# Fitting a nanobody to a STAS/SEC14 domain

How does a binder grip a surface where greasy side chains, polar groups and bare backbone lie side by side? Burying hydrocarbon pays, but every polar group stripped of water needs a new partner. That was the problem posed by the strands and loops of this site, on a STAS/SEC14 domain-containing protein from Adhaeribacter rhizoryzae.

Here is the target: MPLKIWKEEGRYLLMINTASIKLIFADEVLQISIDSTKSLLRLTWQQHPNSTDYRRGYQQAIQVALDTNTKYWLTDARQVLYLPFSDQHWMYAQLFPLLERGQLLKFAILMHPETFMTTDKAPLAENVAQPLSLKKPFTMDLFLDQPSALAWLLQDA

And here is the starting nanobody: QVQLVESGGGLVQAGGSLRLSCAASGSLSKFVILGWYRQAPGKQRELVAVIIKNLGTGYADSVEGRSTISSDNAKNTVYLQLSSLKPEDTAVYYCNAIARFDIDNPGADDYWGQGTQVTVSS

Computed backbone of the complex, before any changes:
């Protein structure tokens, strides 16, 4: 589908169909964009990241999500061929508590099938925030296809 | 490191068509944004068309419906097809490739060609 372009403050903004999509960051490894009409942040892994890039990319995207009061998050991790346990642990021990400071309601991850099969799903069954949290937690779930992830993310929008 | 060389410009009558090519000296796969800009005399350089990896293509309003941007990764070449040309399309056209885009620090990893002149006579 063709994007719409217009100039604003010496920059060009991108629009897909009727949605306002703003590209925030892109390099060989990751892409971060915001769809403000859906309150949706999209993080796409464009190739398999090492742990340094994985953690740095998520930290960057979280700052964007907090700054824009993002309610819905889609990570496209279909190019992530494996996820070390230390990075999985880092995600729910370090990353997710930071997201609880914001407005996030739902977090979806699109996964490569092999990564899906080897990912510890026990934290998802208990939700990110434990019963001891004073703040209502966001929910997260894993998916193998984008239509399913988007339907789940946006069903209450 | 990567050099971009435009070709296909020239003199054309209004209503005509041109296909601009941009040959890269290396692989296009490292670039996240490929684009065409133009600069008319006395005017600022403006975006004409863009390909954004995994998002799609986009066009300036002035060329919407009469231009097509594409790439051929096997040939490491970016194309801009212009049709229904108008005298207002007269400009130097520049190929642009971006290896890294950051909205808070734009232009850090830009690669530019030297440009090709397009002149549309009335």
């Amino acid at each position: 589908m063709p994007l719409k372009i217009w100039k604003e403050e010496g920059r060009y903004l991108l629009m897909i169909n009727t949605a306002s999509i703003k590209l925030i960051f892109a390099d060989e490894v990751l892409q971060i964009s915001i769809d403000s009409t859906k309150s949706l942040l999209r993080l796409t892994w464009q190739q398999h990241p090492n742990s340094t890039d994985y953690r740095r990319g998520y930290q960057q995207a979280i700052q964007v999500a907090l700054d824009t009061n993002t309610k819905y998050w889609l990570t496209d991790a279909r190019q992530v061929l494996y996820l070390p346990f230390s990075d999985q642990h880092w995600m729910y021990a370090q990353l997710f508590p930071l997201l609880e400071r914001g407005q996030l309601l739902k977090f979806a991850i699109l996964m490569h099938p092999e990564t899906f099969m080897t990912t510890d799903k026990a934290p998802l069954a208990e939700n990110v925030a434990q019963p001891l949290s004073l703040k209502k937690p966001f929910t997260m779930d894993l998916f193998l296809d984008q239509p399913s992830a988007l339907a789940w993310l946006l069903q209450d929008a | 490191q990567v050099q971009l060389v435009e070709s296909g410009g020239g003199l054309v009558q209004a209503g005509g068509s041109l296909r601009l090519s941009c040959a890269a000296s290396g692989s296009l796969s490292k670039f996240v944004i490929l684009g065409w800009y133009r600069q008319a005399p006395g005017k600022q350089r403006e975006l004409v068309a863009v390909i954004i990896k995994n998002l799609g293509t986009g066009y300036a309003d002035s060329v919407e419906g009469r231009s097509t941007i594409s790439s051929d990764n096997a040939k490491n070449t970016v194309y801009l097809q212009l049709s229904s040309l108008k005298p207002e399309d007269t400009a130097v056209y520049y190929c642009n490739a971006i290896a890294r885009f950051d909205i808070d620090n734009p232009g850090a990893d830009d690669y530019w060609g030297q440009g090709t002149q397009v002149t549309v006579s009335s």

Numbering runs sequentially along each chain, without an antibody scheme. All structures and binding effects here were computed, and would need experiments to confirm them.

## 1. Val32Asn

The first mutant carried Val32Asn in CDR1, where valine had rested against target Ala26 and Asp27. It was predicted to enhance affinity and became the running best. Asparagine kept the Ala26 contact and hydrogen-bonded to the target's Asp27 backbone and Gln46, so an amide apparently suited this polar corner.

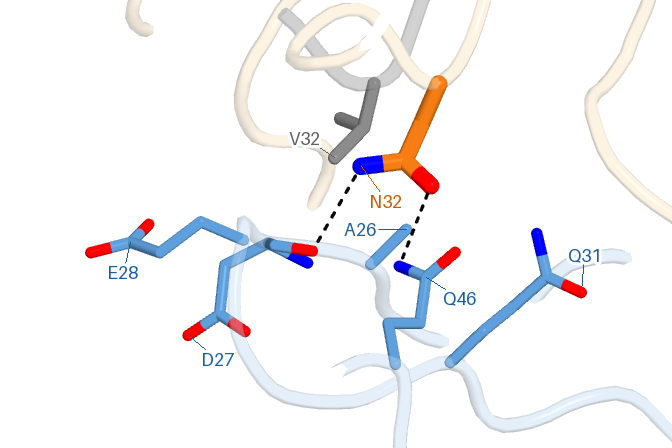
Val32Asn, with the old side chain gray, the new one orange, and target residues including Ala26, Asp27 and Gln46 blue. The close-ups each come from a single predicted structure, whose polar contacts are dashed; the text follows the consensus of the predictions, so the two can differ.

## 2. Asn32Ser/Ile33Pro

Asn32Ser/Ile33Pro replaced that asparagine and its neighbor, which touched target Leu23. The modelled interaction lost much of its strength against the running best. No reliable binding geometry emerged. Serine may have been too short, or proline may have distorted the loop.

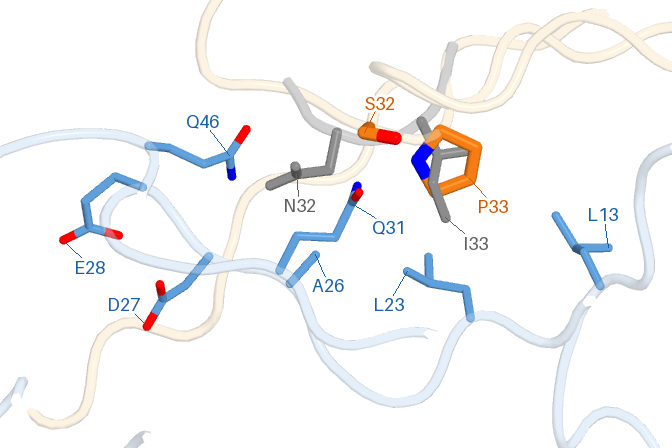
Asn32Ser/Ile33Pro laid onto the earlier pose, near target Leu23, Asp27 and Gln46.

## 3. Asn32Phe

Asn32Phe put a ring where the amide had bonded to target Asp27 and Gln46. The binder likely ranked far below the running best. It could not be placed with confidence, plausibly because phenylalanine was bulky and unable to make those bonds.

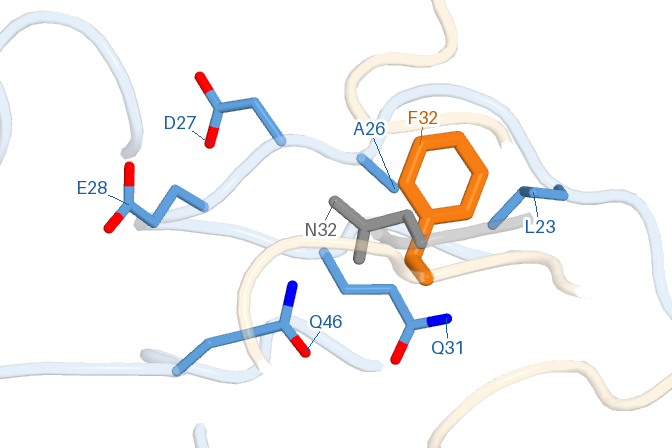
Asn32Phe beside target Ala26, Asp27 and Gln46.

## 4. Gly58Ile/Phe101Tyr

Next came Gly58Ile/Phe101Tyr. The CDR2 glycine had grazed target Leu3 and Ile5, while the CDR3 phenylalanine lay against target Tyr12, Leu23 and Ile24 and paired backbones with Ala26. The prediction was probably tighter binding, and both edits were kept.

The pose shifted. Isoleucine nestled against target Leu3, Thr18 and Ile21, and tyrosine hydrogen-bonded to the target's Ile16 backbone. Either the added burial or the new bond could have helped.

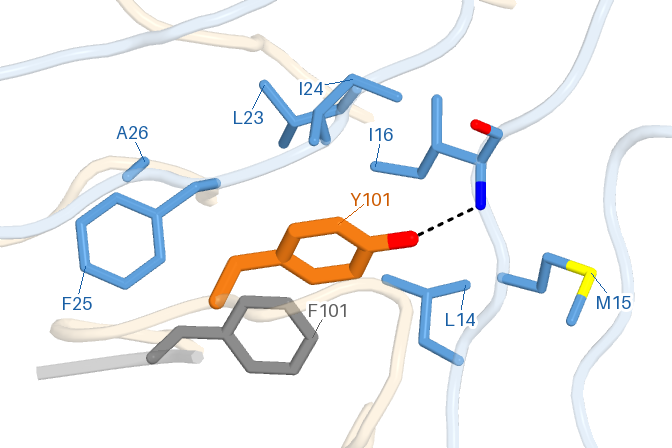
Phe101Tyr among target Ile16, Leu23, Ile24 and Ala26.

## 5. Lys53Arg/Gly107Asp

Lys53Arg/Gly107Asp changed CDR2 and CDR3 residues whose backbones bonded to target Gln31 and Arg11, respectively. This mutant was computed to lower affinity. Aspartate formed a salt bridge with Arg11, but binder Ile58 lost target Leu3 and Ile21. Perhaps the charge pair could not repay the lost packing.

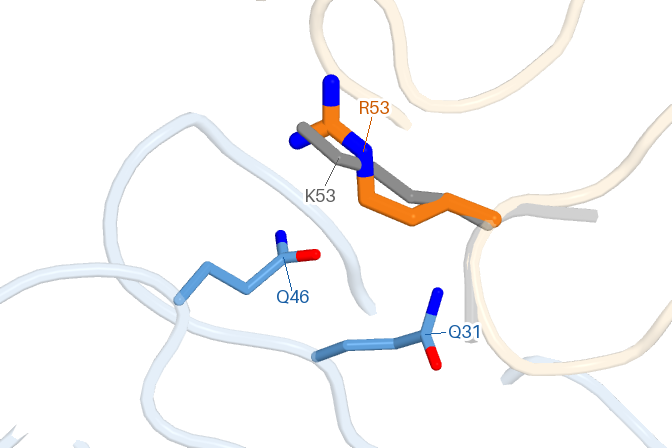
Lys53Arg with target Gln31 and Gln46.

## 6. Lys53Arg/Ala99Ser

Lys53Arg/Ala99Ser paired the same edit beside target Gln31 with one in CDR3, where alanine skimmed target Ala26 and Asp27. The predicted interaction gained strength, making this the running best.

Arginine now hydrogen-bonded to target Gln46, while serine stayed peripheral. Elsewhere, binder Arg45 bonded to target Tyr12, and binder Tyr101 to the target's Leu14 backbone. Arginine's reach may have helped, or serine may have settled CDR3, but neither was tested alone.

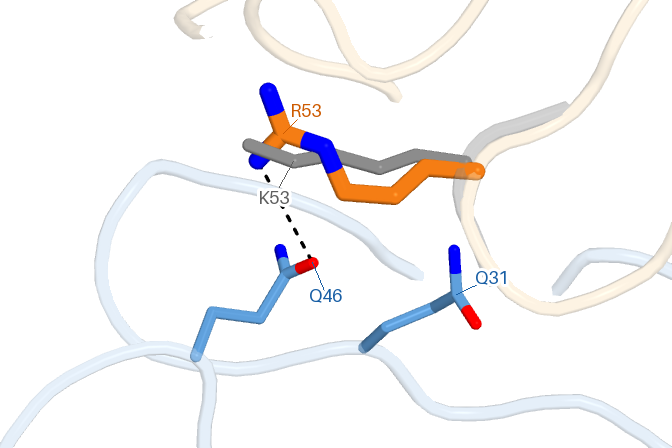
Lys53Arg alongside target Gln31 and Gln46.

## 7. Asn32Leu/Asn105Lys

Asn32Leu/Asn105Lys replaced two amides, the first bonded to target Asp27 and Gln46, the second, in CDR3, to target Arg11. The binder was expected to rank far below the running best. Leucine packed without hydrogen bonds and lysine found no lasting partner. Lost bonds probably mattered, and lysine may also have been repelled by Arg11.

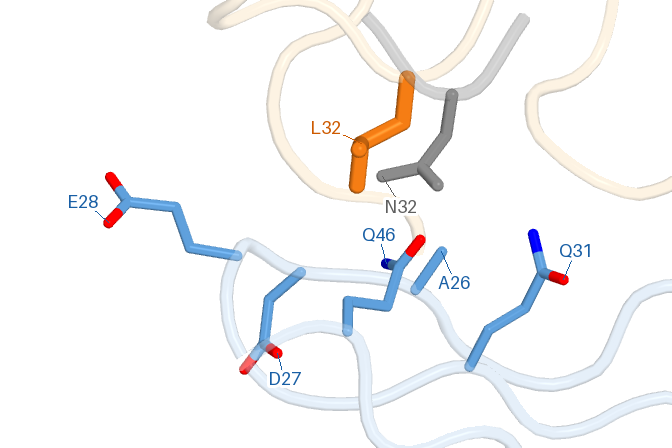
Asn32Leu near target Ala26, Asp27 and Gln46.

## 8. Tyr101Phe

Tyr101Phe removed just the hydroxyl from the residue that bonded to the target backbone at Leu14 and Ile16. It was flagged as probably far looser in the prediction. The ring still met target Leu23 and Ile24, but both bonds vanished. This isolated the hydroxyl, whose likely job was to satisfy backbone groups amid greasy surroundings.

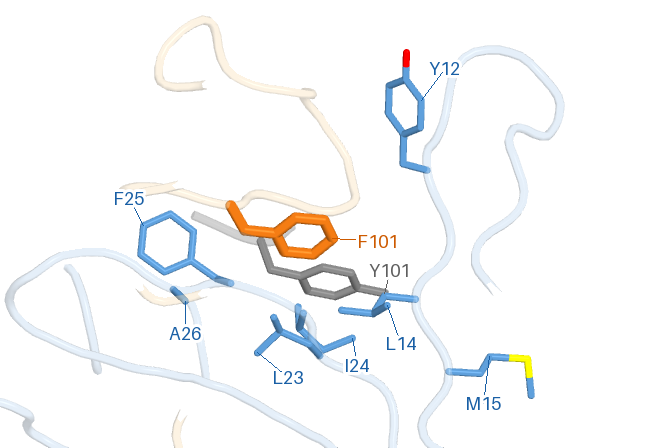
Tyr101Phe among target Leu14, Leu23 and Ile24.

## 9. Pro106Phe/Asp109Tyr

Pro106Phe/Asp109Tyr put two aromatics into CDR3. Proline had touched target Leu13 and paired backbones with Leu14; aspartate had met target Arg11 and bonded to Tyr12's backbone. The mutant was predicted to lower affinity sharply. The pose moved, phenylalanine only brushed target Leu3, and tyrosine held nothing consistently. The loop had probably lost the shape that matched this strand.

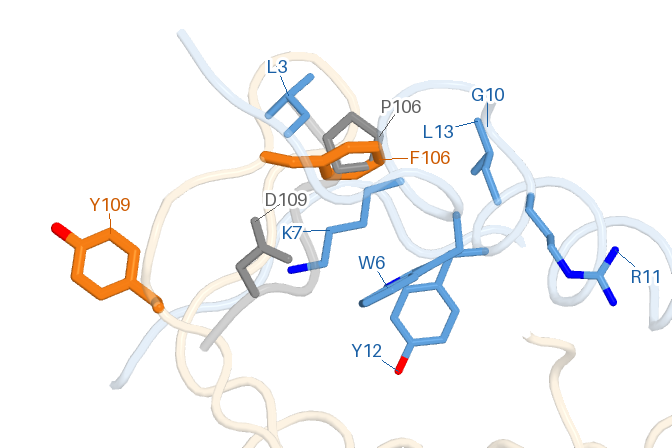
Pro106Phe/Asp109Tyr with target Leu3, Arg11, Tyr12 and Leu13.

## 10. Asn32Tyr/Ile103Tyr

Asn32Tyr/Ile103Tyr replaced the amide facing target Asp27 and Gln46, and a CDR3 isoleucine lying on target Met15, Lys22 and Ile24. The modelled interaction weakened greatly. Binder Tyr103 kept isoleucine's partners, whereas Tyr32 traded the amide's bonds for one to the target's Glu28 backbone. That cast suspicion on position 32, without clearing 103.

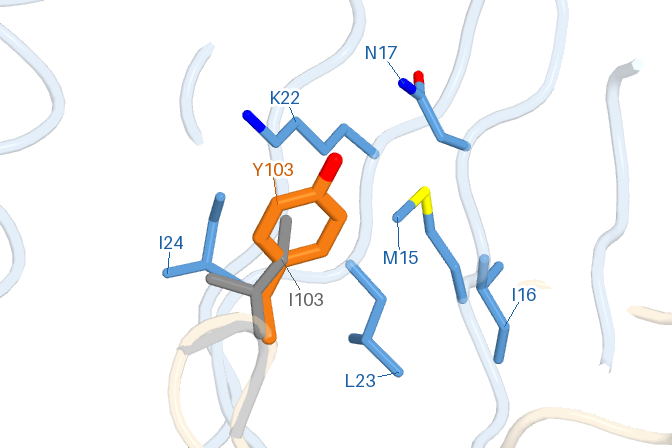
Ile103Tyr against target Met15, Lys22 and Ile24.

## 11. Tyr59Trp

Tyr59Trp enlarged a CDR2 residue that scarcely reached target Leu3. The binder likely ranked far below the running best. Tryptophan made no stable contact, and binder Ile33 and Arg45 lost links to target Leu23 and Tyr12, respectively. The local contacts did not explain so large a drop.

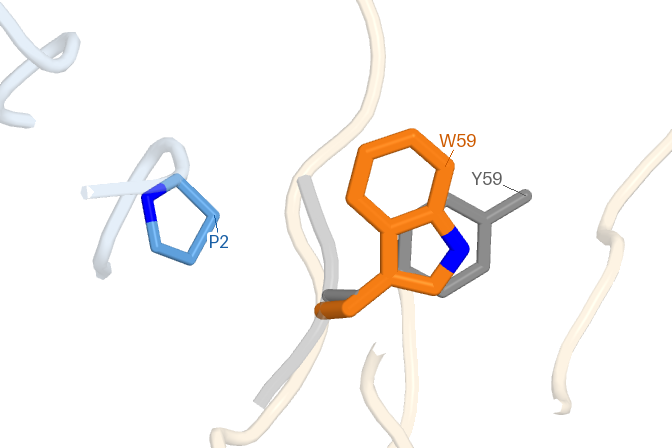
Tyr59Trp near target Pro2, with the old binder laid onto the new pose.

## 12. Leu55Ile/Ile58Trp

Leu55Ile/Ile58Trp reshaped CDR2, where leucine touched target Ile21, Gln31 and Ser33, and isoleucine covered target Leu3, Thr18 and Ile21. The computed verdict was probably much looser binding. In a shifted pose, the new isoleucine met target Ile21 and Leu23, while tryptophan merely grazed target Met15. The indole may have been too large, though either edit could have contributed.

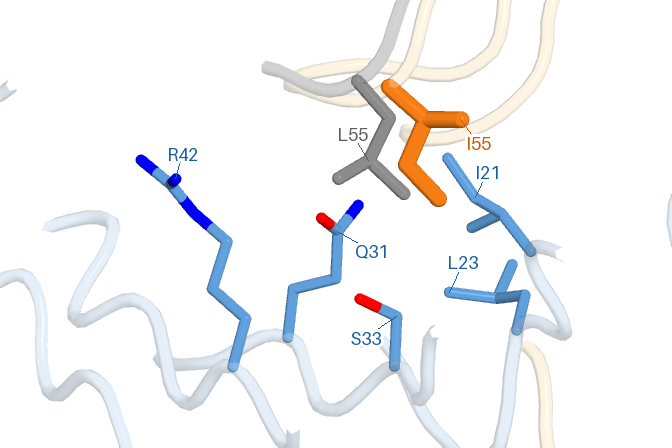
Leu55Ile among target Ile21, Leu23, Gln31 and Ser33.

## 13. Ser99Gly/Pro106Leu

Ser99Gly/Pro106Leu changed the serine skirting target Ala26 and Asp27, and the proline on target Leu13 and Leu14. It was predicted to lower affinity severely. No dependable pose was found. Both edits allowed more backbone freedom, so CDR3 may have become too floppy.

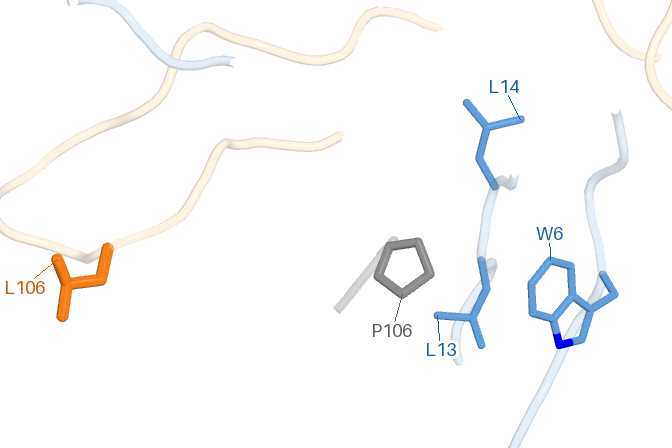
Pro106Leu laid onto the earlier pose, by target Trp6, Leu13 and Leu14.

## 14. Ile58Lys/Tyr101His

Ile58Lys/Tyr101His altered the isoleucine on target Leu3, Thr18 and Ile21, and the tyrosine bonded to target Leu14 and Ile16. The predicted interaction lost a great deal of strength. The pose shifted, lysine had no steady partner, and histidine bonded to the target's Leu23 backbone instead. Charge probably suited the greasy patch poorly, and histidine lacked tyrosine's reach.

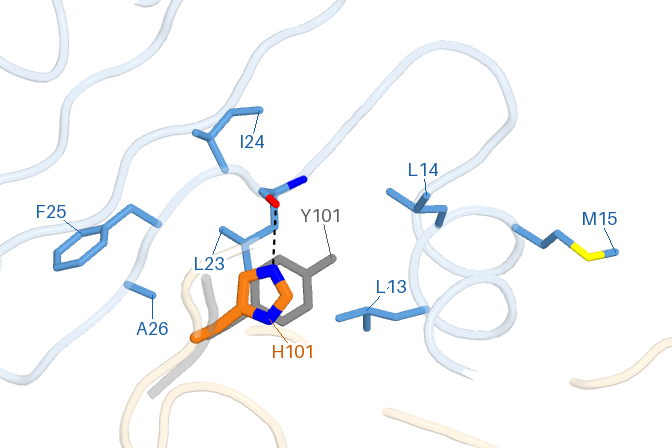
Tyr101His with target Leu14, Leu23 and Ala26.

## 15. Arg53Ser/Ile103Val

Arg53Ser/Ile103Val shortened the arginine bonded to target Gln46 and the isoleucine on target Met15, Lys22 and Ile24. The binder was expected to fall far below the running best. Both backbone bonds survived, but the contacts with Gln46, Met15 and Lys22 went, suggesting that length mattered at one or both positions.

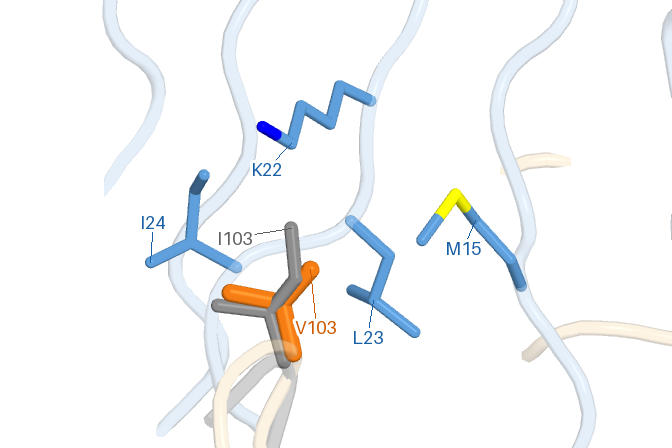
Ile103Val beside target Met15, Lys22 and Ile24.

## 16. Arg100Thr

Arg100Thr replaced a CDR3 arginine that lay on target Phe25 and formed a salt bridge with target Asp27. The prediction flagged it as probably far looser than the running best. Threonine hardly reached either residue, so arginine's combination of length and charge was likely what counted.

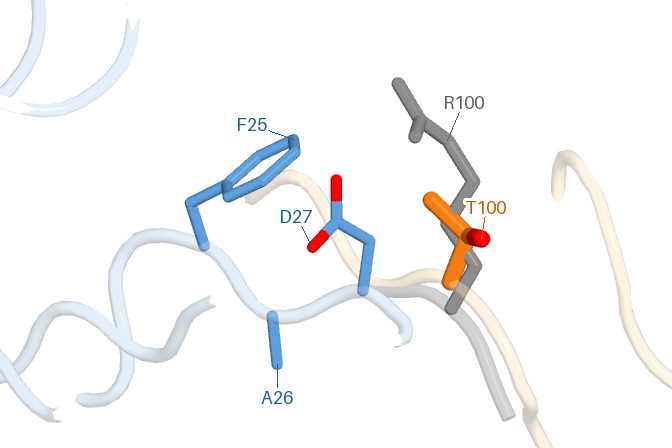
Arg100Thr near target Phe25, Ala26 and Asp27.

## What this target wants

The best design overall was mutant 6, carrying Val32Asn/Lys53Arg/Gly58Ile/Ala99Ser/Phe101Tyr. It was predicted to bind far better than the start, with a confidently modelled interface.

Here is its sequence: QVQLVESGGGLVQAGGSLRLSCAASGSLSKFNILGWYRQAPGKQRELVAVIIRNLGTIYADSVEGRSTISSDNAKNTVYLQLSSLKPEDTAVYYCNAISRYDIDNPGADDYWGQGTQVTVSS

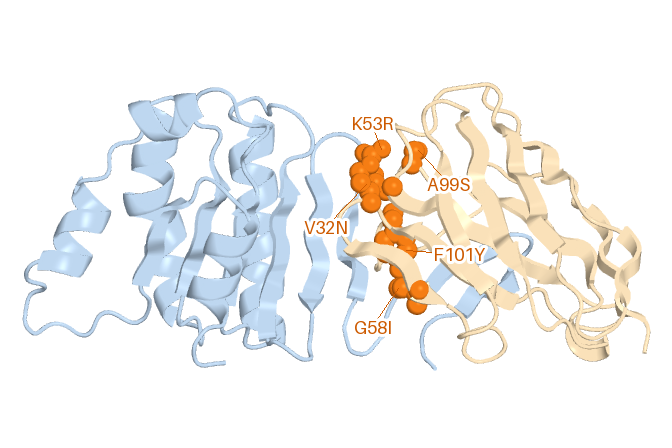
The final complex, with the target pale blue, the binder pale orange, and side chains that differ from the start as orange spheres.

The predictions favored a CDR3 that paired its backbone with target Tyr12, Leu14, Ile24 and Ala26. Single edits made the clearest case for three binder side chains: a compact amide at 32 for target Asp27 and Gln46, arginine at 100 for target Phe25 and Asp27, and tyrosine at 101 to reach the target backbone.

Paired edits suggested, less certainly, keeping the binder's Arg53 and Asn105 for hydrogen bonds, Leu55, Ile58 and Ile103 for aliphatic packing, and Pro106 and Asp109 for the fit along the strand. The predictions disfavored greasy or aromatic residues at 32, tryptophan at 59, and mutants that put bulk or charge at 58 or removed the CDR3 proline.